# Designing a minibinder against shikimate kinase

The target is shikimate kinase from a Candidatus Woesearchaeota archaeon.

Target sequence: MNIALIGYRGTGKTSVGKLLAKKLNRKLLSTDKMIIKKAGMPINKIVKKCGWNRFRHLESEAIKNISGKDNCIIDSGGGVILKNKNISALKKNCIIVLLKANPKVIASRIKSSKQRPPLTNKSFIEEVRAVLKQRKEKYNNAADFIISTNNLSIGKVCNKIISKLKDKM

Starting binder: SDFDKLSPENKKLFKKVMKLVKKYAKLGGEVTPDFMKQLGKLPSDPAGFRDYVFEHIVEFGPEMTPEQRQVMHEIFMTIVKMPENQ

In silico complex, binder last:
């Protein structure tokens, strides 16, 4: 049985995944890293050269490859829930954990990871809010359980996940 | 065509998006063939194009001028008004 983390960028998914893998002594698989390795180039180059449809195809192939794995932590790309076939594949052998955060937290974390001043904070927060509203039903329907990362340390989030896993097992 | 099947309100929104894309291009914004392909799907798949534009903002927004970024924000917020099932 694998543990798949889903959620949008800036929810803390990658940091939680790393610590969770360490705490549970499990291998961490990142769908984005699998795409980069297979394509031989960074995601921004894939998108510029081949388009977003190609990136989404590679994302689905990465999810399909995970179906042959066991005992892993999976850091799923933010767009994985956009295709029902990806969720169906994950549900076969994963406990799916949704990490969520409010739009202000997500917007702040995305900007920090890019290391550039935003052109407008208010406008980006509005954009994040709209995307989260659009994706809310898909995320909620995919998840076995949901953890908010607002105002919680990575360690506390991991401990909540581990506790929920024991209750489910 | 998929445009002709749109409601009067959604035709207005689609035309507004087209005008804003032209404005973005006039400001030196890059309008790739892939962007135009995804834009052509807007009448039949507003949610899909909305996702496309947001991912584009996140990935390439830091490279835009303030004027280009503002136009892209207006494009996105215009698409948000379109129903997902139109």
């Amino acid at each position: 049985m694998n543990i798949a983390l889903i959620g949008y960028r800036g929810t803390g998914k990658t940091s939680v995944g790393k610590l969770l893998a360490k705490k549970l002594n499990r291998k961490l698989l990142s769908t984005d890293k699998m795409i980069i390795k297979k394509a031989g180039m960074p995601i921004n180059k894939i998108v510029k050269k081949c388009g977003w449809n190609r990136f989404r195809h590679l994302e689905s192939e990465a999810i399909k490859n995970i179906s042959g794995k066991d005992n892993c932590i999976i850091d799923s790309g933010g767009g994985v829930i956009l295709k029902n076939k990806n969720i169906s594949a994950l549900k076969k052998n994963c406990i799916i954990v949704l990490l969520k955060a409010n739009p202000k937290v997500i917007a702040s974390r995305i900007k920090s990871s890019k290391q550039r001043p935003p052109l407008t904070n208010k406008s980006f927060i509005e954009e994040v809010r709209a995307v989260l509203k659009q994706r809310k039903e898909k995320y909620n329907n995919a998840a076995d359980f949901i953890i908010s990362t607002n105002n919680l340390s990575i360690g506390k989030v991991c401990n909540k996940i581990i506790s929920k896993l024991k209750d489910k097992m | 065509s998929d445009f002709d099947k749109l409601s009067p309100e959604n035709k207005k929104l689609f035309k507004k998006v087209m005008k804003l894309v032209k404005k973005y291009a006039k400001l030196g914004g890059e309008v790739t063939p892939d962007f135009m392909k995804q834009l052509g799907k807007l009448p039949s798949d507003p949610a899909g194009f909305r996702d496309y534009v947001f991912e584009h903002i996140v990935e390439f927004g830091p490279e835009m001028t303030p004027e280009q970024r503002q136009v892209m924000h207006e494009i996105f917020m215009t698409i948000v008004k379109m129903p997902e099932n139109q």

All structures here are computed, and every verdict on binding comes from a predicted interface score rather than a measurement.

## Design 1: Phe76His

Problem: What happens when Phe76His puts a smaller, more polar ring in the binder's fourth helix?

Solution: Predicted affinity holds about level, so the starting design remains the running best. Phe76 lies against the target's Glu127, Ala130 and Val131, whereas histidine reaches only Glu127. Binder Met77 also picks up Glu127, which may offset the lost nonpolar contact.

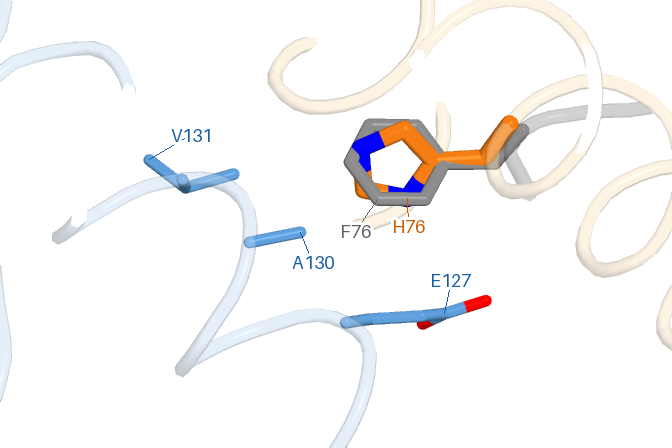
Phe76His beside target Glu127, Ala130 and Val131, with the old side chain gray, the new one orange and target residues blue. These views use one predicted model apiece and draw its polar contacts as dashes; a bond that most other predictions lack is treated as absent in the text.

## Design 2: Phe54Ile

Problem: Can a branched side chain stand in for a ring, with Phe54Ile in the binder's third helix?

Solution: The change is predicted to impair binding severely and is dropped. Phe54 nestles among the target's Tyr8, Phe124, Glu127, Val128 and Val131. With isoleucine, the binder cannot be placed reliably. Both residues are hydrophobic, so this pocket probably cares about shape and suits a flat ring.

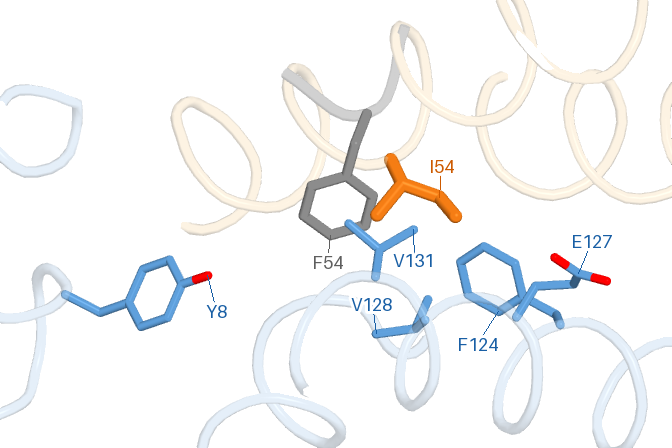
Phe54Ile with target Tyr8, Phe124, Glu127, Val128 and Val131.

## Design 3: Glu59Ala and Pro62Ser

Problem: How do Glu59Ala and Pro62Ser, both in the binder's third helix, affect the running best?

Solution: The pair is predicted to boost binding and becomes the running best. Glu59 touches target Asn44 and forms a salt bridge with Lys114, while alanine holds no lasting contact. Pro62 rests against target Arg116 and hydrogen-bonds to it through the backbone, while serine only grazes Gln115 and Arg116. Binder Ile57 also loosens from target Glu127. These losses do not explain the gain, and neither change can be credited alone.

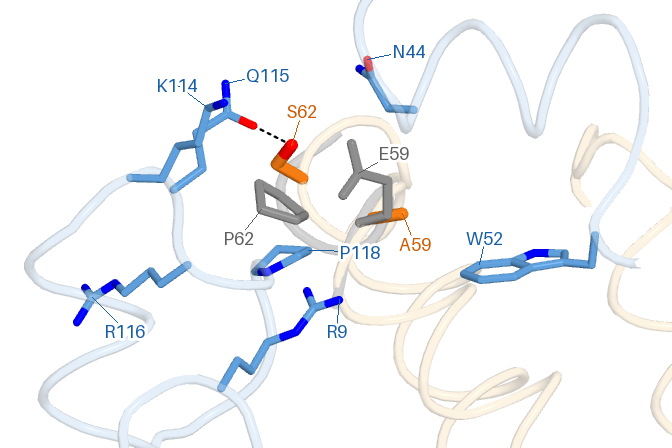
Pro62Ser and Glu59Ala near target Asn44, Lys114, Gln115 and Arg116.

## Design 4: Lys41Ala, Val58Ala and Arg69Glu

Problem: What follows from Lys41Ala, Val58Ala and Arg69Glu, in the binder's second, third and fourth helices respectively?

Solution: Predicted affinity falls steeply, and the changes are discarded. In the running best, Lys41 merely brushes target Asn53, Val58 meets Arg9 and Phe124, and Arg69 lies along Pro118 and Leu119 while pairing with Glu127. The new design has no dependable bound arrangement. Placing an acid beside target Glu127 could turn attraction into repulsion, but the alanines may share the blame.

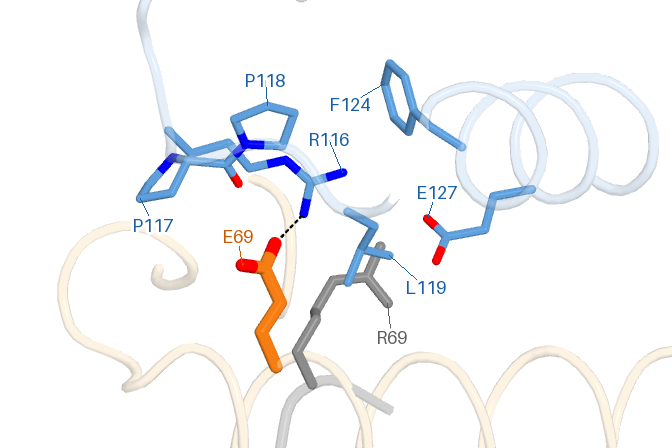
Arg69Glu near target Pro118, Leu119 and Glu127.

## Design 5: Phe54Arg, Arg69Phe and Glu84Ile

Problem: How does the binder fare with Phe54Arg and Arg69Phe in its helices, plus Glu84Ile in its tail?

Solution: The combination is computed to be highly unfavorable and is set aside. Again, no trustworthy complex emerges. Arginine brings a long, charged chain to the largely nonpolar pocket around target Tyr8, and phenylalanine at 69 cannot form the salt bridge to target Glu127. Either could be costly. Glu84, which only skims target Gln134, seems a less likely cause.

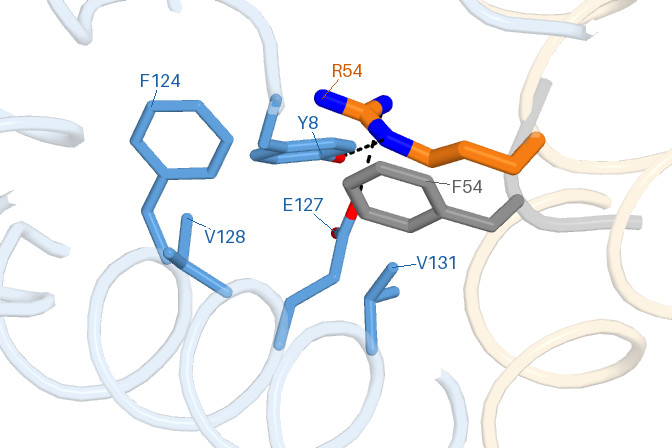
Phe54Arg among target Tyr8, Phe124, Glu127, Val128 and Val131.

## Design 6: Phe54His

Problem: What does Phe54His do on its own?

Solution: It is predicted to improve binding and is carried forward as the running best. Histidine touches less of the pocket, keeping target Tyr8 and Val131, but adds a hydrogen bond to Tyr8. A flat ring with a polar nitrogen plausibly suits this tyrosine-lined site.

The neighbors shift too. Binder Glu55 gives up its bonds to target Tyr8 and Arg9 and pairs with Arg56. Binder Ala59 meets target Trp52, and binder Val58 leaves target Phe124.

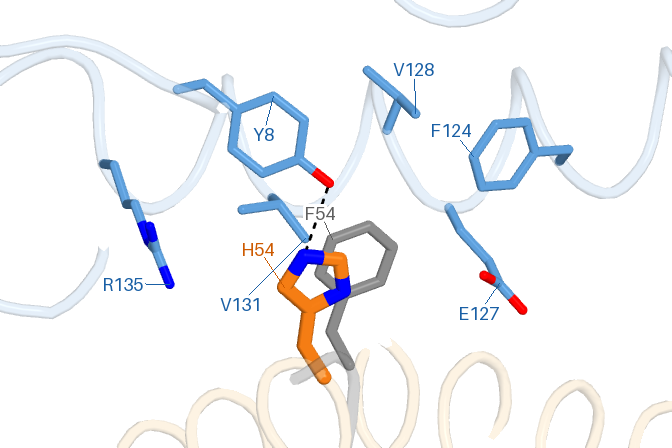
Phe54His with target Tyr8, Phe124, Glu127 and Val131.

## Design 7: Asp51Asn

Problem: Does removing a charge from the binder's third helix with Asp51Asn matter?

Solution: The change is computed to be roughly neutral and is not kept. Asparagine preserves the aspartate's hydrogen bond to target Gln134 but loses its contact with Leu82. The charge appears dispensable in this setting.

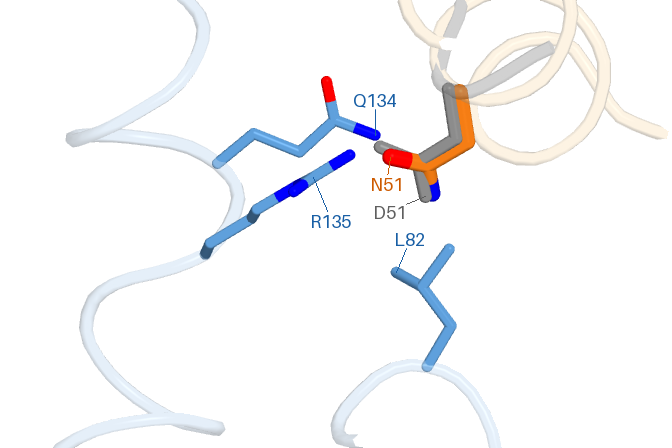
Asp51Asn near target Leu82, Gln134 and Arg135.

## Design 8: Arg50Leu, His54Phe and His56Leu

Problem: What if Arg50Leu, His54Phe and His56Leu make the binder's third helix more hydrophobic?

Solution: Predicted affinity scarcely moves, and the running best stands. Leu50 stays against target Gln134 without arginine's hydrogen bond. Phe54 regains the wider pocket contact but loses the bond to target Tyr8, and Leu56 gives up a faint touch on target Trp52.

Elsewhere, binder Glu55 trades its salt bridges to target Arg56 and Arg135 for one to Arg9, and binder Glu30 pairs with target Lys48. Gains and losses may cancel, so this tie does not overturn design 6.

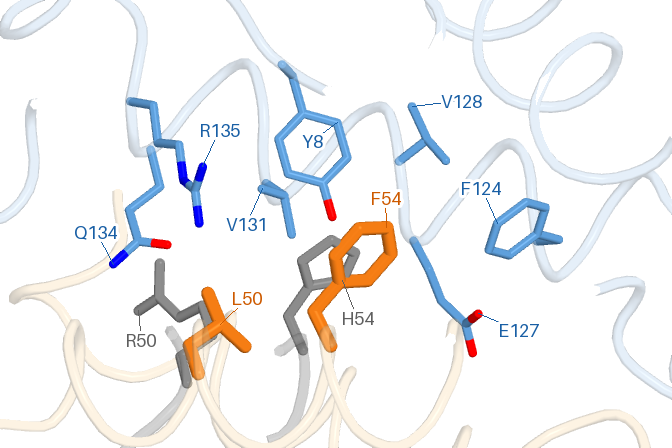
His54Phe and Arg50Leu with target Tyr8, Phe124, Val131 and Gln134.

## Design 9: Tyr52Asn and Val58Leu

Problem: What is the effect of shrinking one binder side chain with Tyr52Asn and enlarging another with Val58Leu?

Solution: The design ties with the running best by the predicted score and is not adopted. Asn52 still contacts the target's Trp52, suggesting that a ring is optional here. The longer Leu58 keeps target Arg9 and reaches Phe124, while binder Phe76 slips off target Ala130.

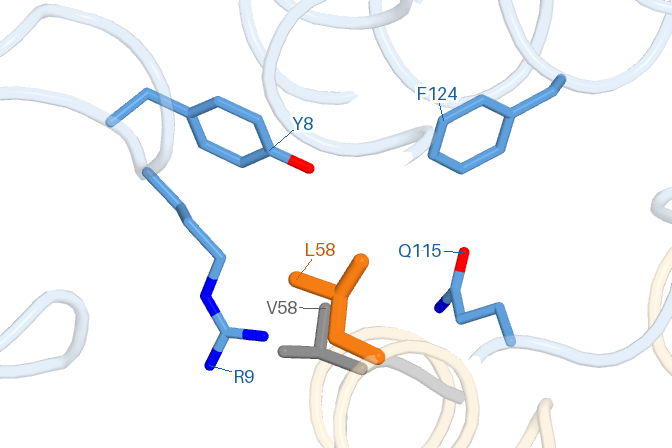
Val58Leu near target Arg9 and Phe124.

## Design 10: Asp34Glu, Arg50Leu and Gln70Lys

Problem: How do Asp34Glu, Arg50Leu and Gln70Lys, spread over three binder helices, fare together?

Solution: Predicted affinity rises, and all three enter the running best. Glu34 keeps the aspartate's contact with target Gly51 and its hydrogen bond to the Trp52 backbone, and now also leans against that tryptophan. Leu50 again touches target Gln134 without a hydrogen bond, and Lys70 loses glutamine's marginal contact with target Leu119. Binder Glu55 gains target Leu82. Glutamate's extra reach at 34 may help, but no design tests it alone.

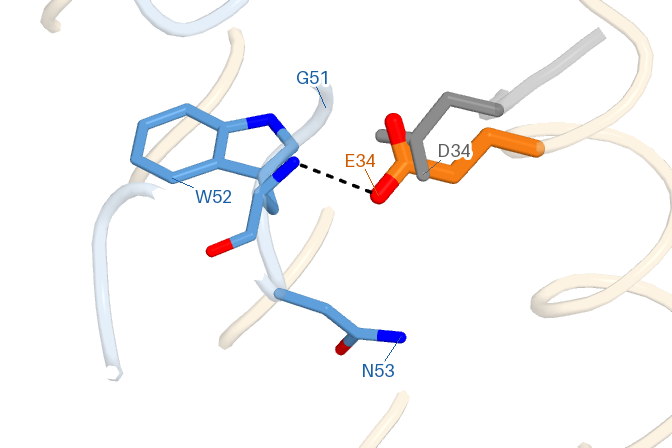
Asp34Glu beside target Gly51, Trp52 and Asn53.

## Design 11: Glu30Tyr, Glu55Ile and Ile57Thr

Problem: What comes of Glu30Tyr in a binder loop, with Glu55Ile and Ile57Thr in the third helix?

Solution: The set is predicted to diminish binding greatly and is rejected. Glu55 touches target Trp52 and Leu82 and forms salt bridges with Arg56 and Arg135. Isoleucine meets Val47 and Trp52 but cannot pair with either arginine. Binder Asp51 takes over both bridges, yet binder residues 34, 58 and 59 each lose a contact.

Tyr30 and Thr57 give up only glancing contacts with target Lys48 and Glu127, so position 55 is the likeliest, though unproven, cause.

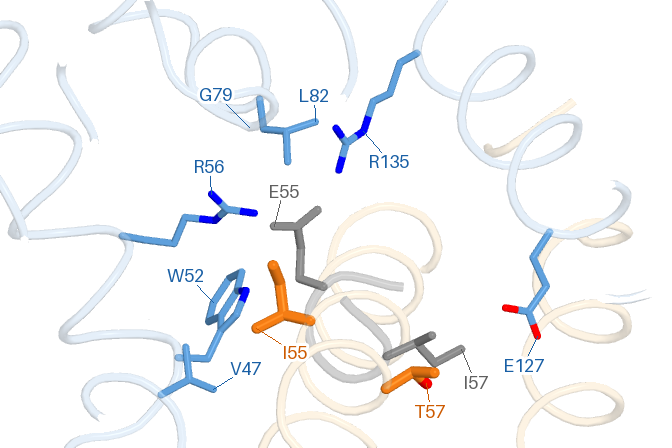
Glu55Ile and Ile57Thr with target Val47, Trp52, Arg56, Glu127 and Arg135.

## Design 12: His73Asn

Problem: Can an amide replace a ring in the binder's fourth helix, through His73Asn?

Solution: The design is far inferior by the predicted score, so histidine stays. His73 fits against target Leu119, Ser123 and Glu127 and hydrogen-bonds to Glu127. Asparagine hardly reaches Leu119 or Glu127. New links from binder Asp51 to target Arg135 and from binder His54 to target Glu127 do not compensate. The site seems to need histidine's bulk and reach as well as its polarity.

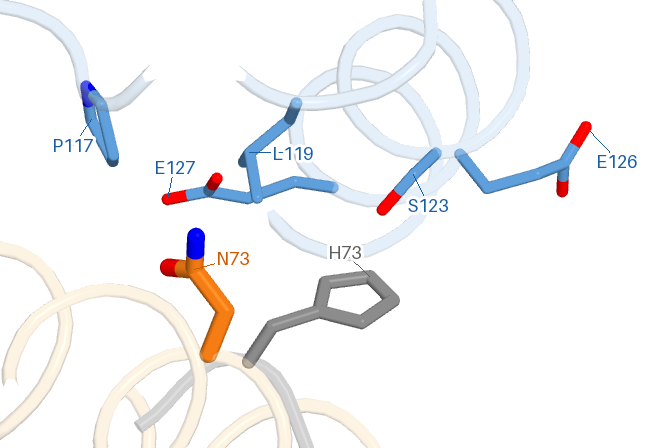
His73Asn near target Leu119, Ser123 and Glu127.

## Design 13: Glu30Asp, Phe60Leu and Met77Phe

Problem: How do the chemically conservative binder changes Glu30Asp, Phe60Leu and Met77Phe add up?

Solution: Together they are computed to be unfavorable and are left behind. Phe60 spans target Asn44, Val47 and Lys48, but leucine misses Lys48, which residue 30 also stops brushing. Phe77 adds target Glu127 to methionine's contact with Glu126.

Although new polar links form elsewhere, binder Arg69 loses target Leu119 and its salt bridge to Glu127, and binder His73 loses target Ser123. Crowding by Phe77 or thinner coverage at 60 could be responsible.

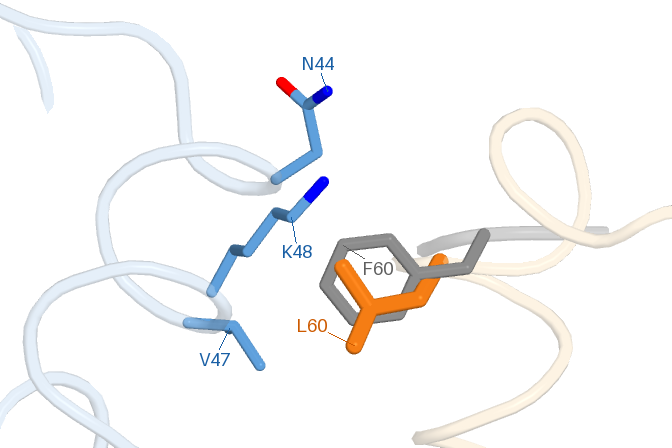
Phe60Leu against target Asn44, Val47 and Lys48.

## Design 14: Glu55Leu, Ile57Val and Phe60Met

Problem: What happens with Glu55Leu, Ile57Val and Phe60Met, all in the binder's third helix?

Solution: They are predicted to impair binding, and none is kept. Leu55 contacts the target's Val47, Trp52 and Phe55 but forfeits both arginine salt bridges. Met60 retains target Asn44 and Lys48 while losing Val47, and Val57 remains at the fringe of target Glu127. The result echoes designs 11 and 13, although the effects at 55 and 60 cannot be separated.

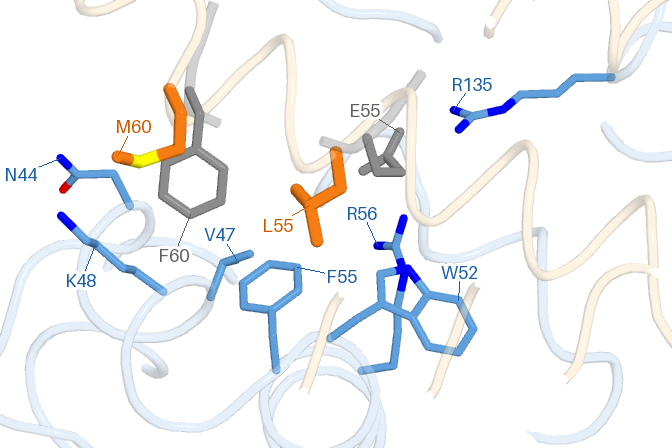
Glu55Leu and Phe60Met with target Val47, Lys48, Trp52, Arg56 and Arg135.

## Design 15: Gln86Asn

Problem: Does Gln86Asn, at the binder's last residue, make a difference?

Solution: Predicted affinity is essentially unchanged, and glutamine stays. It only flicks past target Lys133, and the shorter asparagine makes no consistent contact. Binder Asp51 gains a salt bridge to target Arg135 without evident benefit. The tip of the tail probably contributes little.

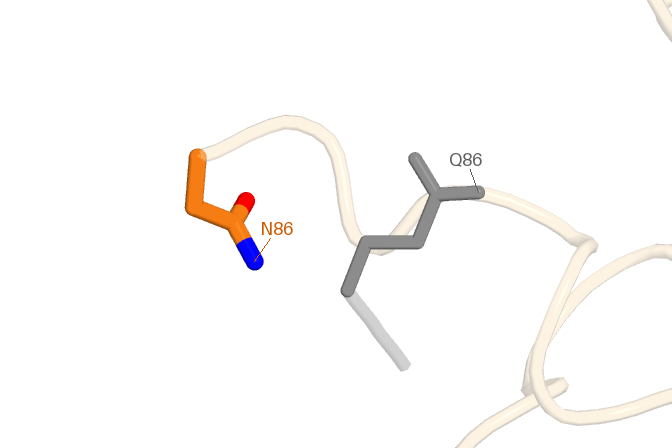
Gln86Asn, with the old binder laid onto the new pose and no target residue close enough to draw.

## Design 16: Glu55Asp

Problem: What does shortening a binder acid with Glu55Asp do?

Solution: The change is computed to be about neutral, leaving the running best in place. Aspartate keeps target Trp52 and the salt bridge to Arg56 but loses Leu82 and Arg135. Binder Asp51 also leaves target Leu82. Set beside designs 11 and 14, this suggests that negative charge at 55 matters more than length.

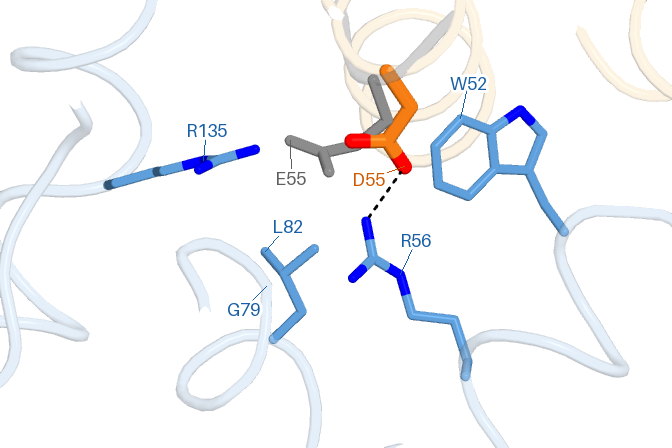
Glu55Asp with target Trp52, Arg56, Leu82 and Arg135.

## The final design

Design 10 is the overall best. It carries Asp34Glu, Arg50Leu, Phe54His, Glu59Ala, Pro62Ser and Gln70Lys. It is predicted to bind far better than the starting design, and its interface is modelled with confidence.

Final binder: SDFDKLSPENKKLFKKVMKLVKKYAKLGGEVTPEFMKQLGKLPSDPAGFLDYVHEHIVAFGSEMTPEQRKVMHEIFMTIVKMPENQ

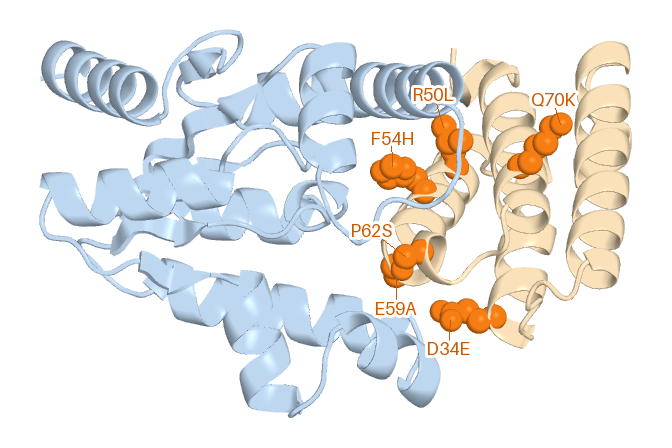
The whole final complex, with the target pale blue, the binder pale orange and side chains that differ from the start as orange spheres.

## What this target wants

The predictions favor a binder that engages the target through its third and fourth helices, with Glu34 reaching from the second to the backbone of target Trp52. Single changes give the clearest evidence at two binder positions. Position 54 favors a flat ring, preferably histidine bonded to target Tyr8. Position 73 favors histidine lying against target Leu119 and Ser123 and bonded to Glu127.

With less certainty, because the losses come from combined changes, the predictions favor an acid at binder position 55 facing target Arg56, phenylalanine at 60 across target Asn44, Val47 and Lys48, and arginine at 69 paired with target Glu127. Binder positions 51, 76 and 86 tolerate the modest changes tried.

The predictions argue against isoleucine at 54 and asparagine at 73. More tentatively, they discourage arginine at 54, aliphatic side chains at 55, replacing the ring at 60 and removing the positive charge at 69.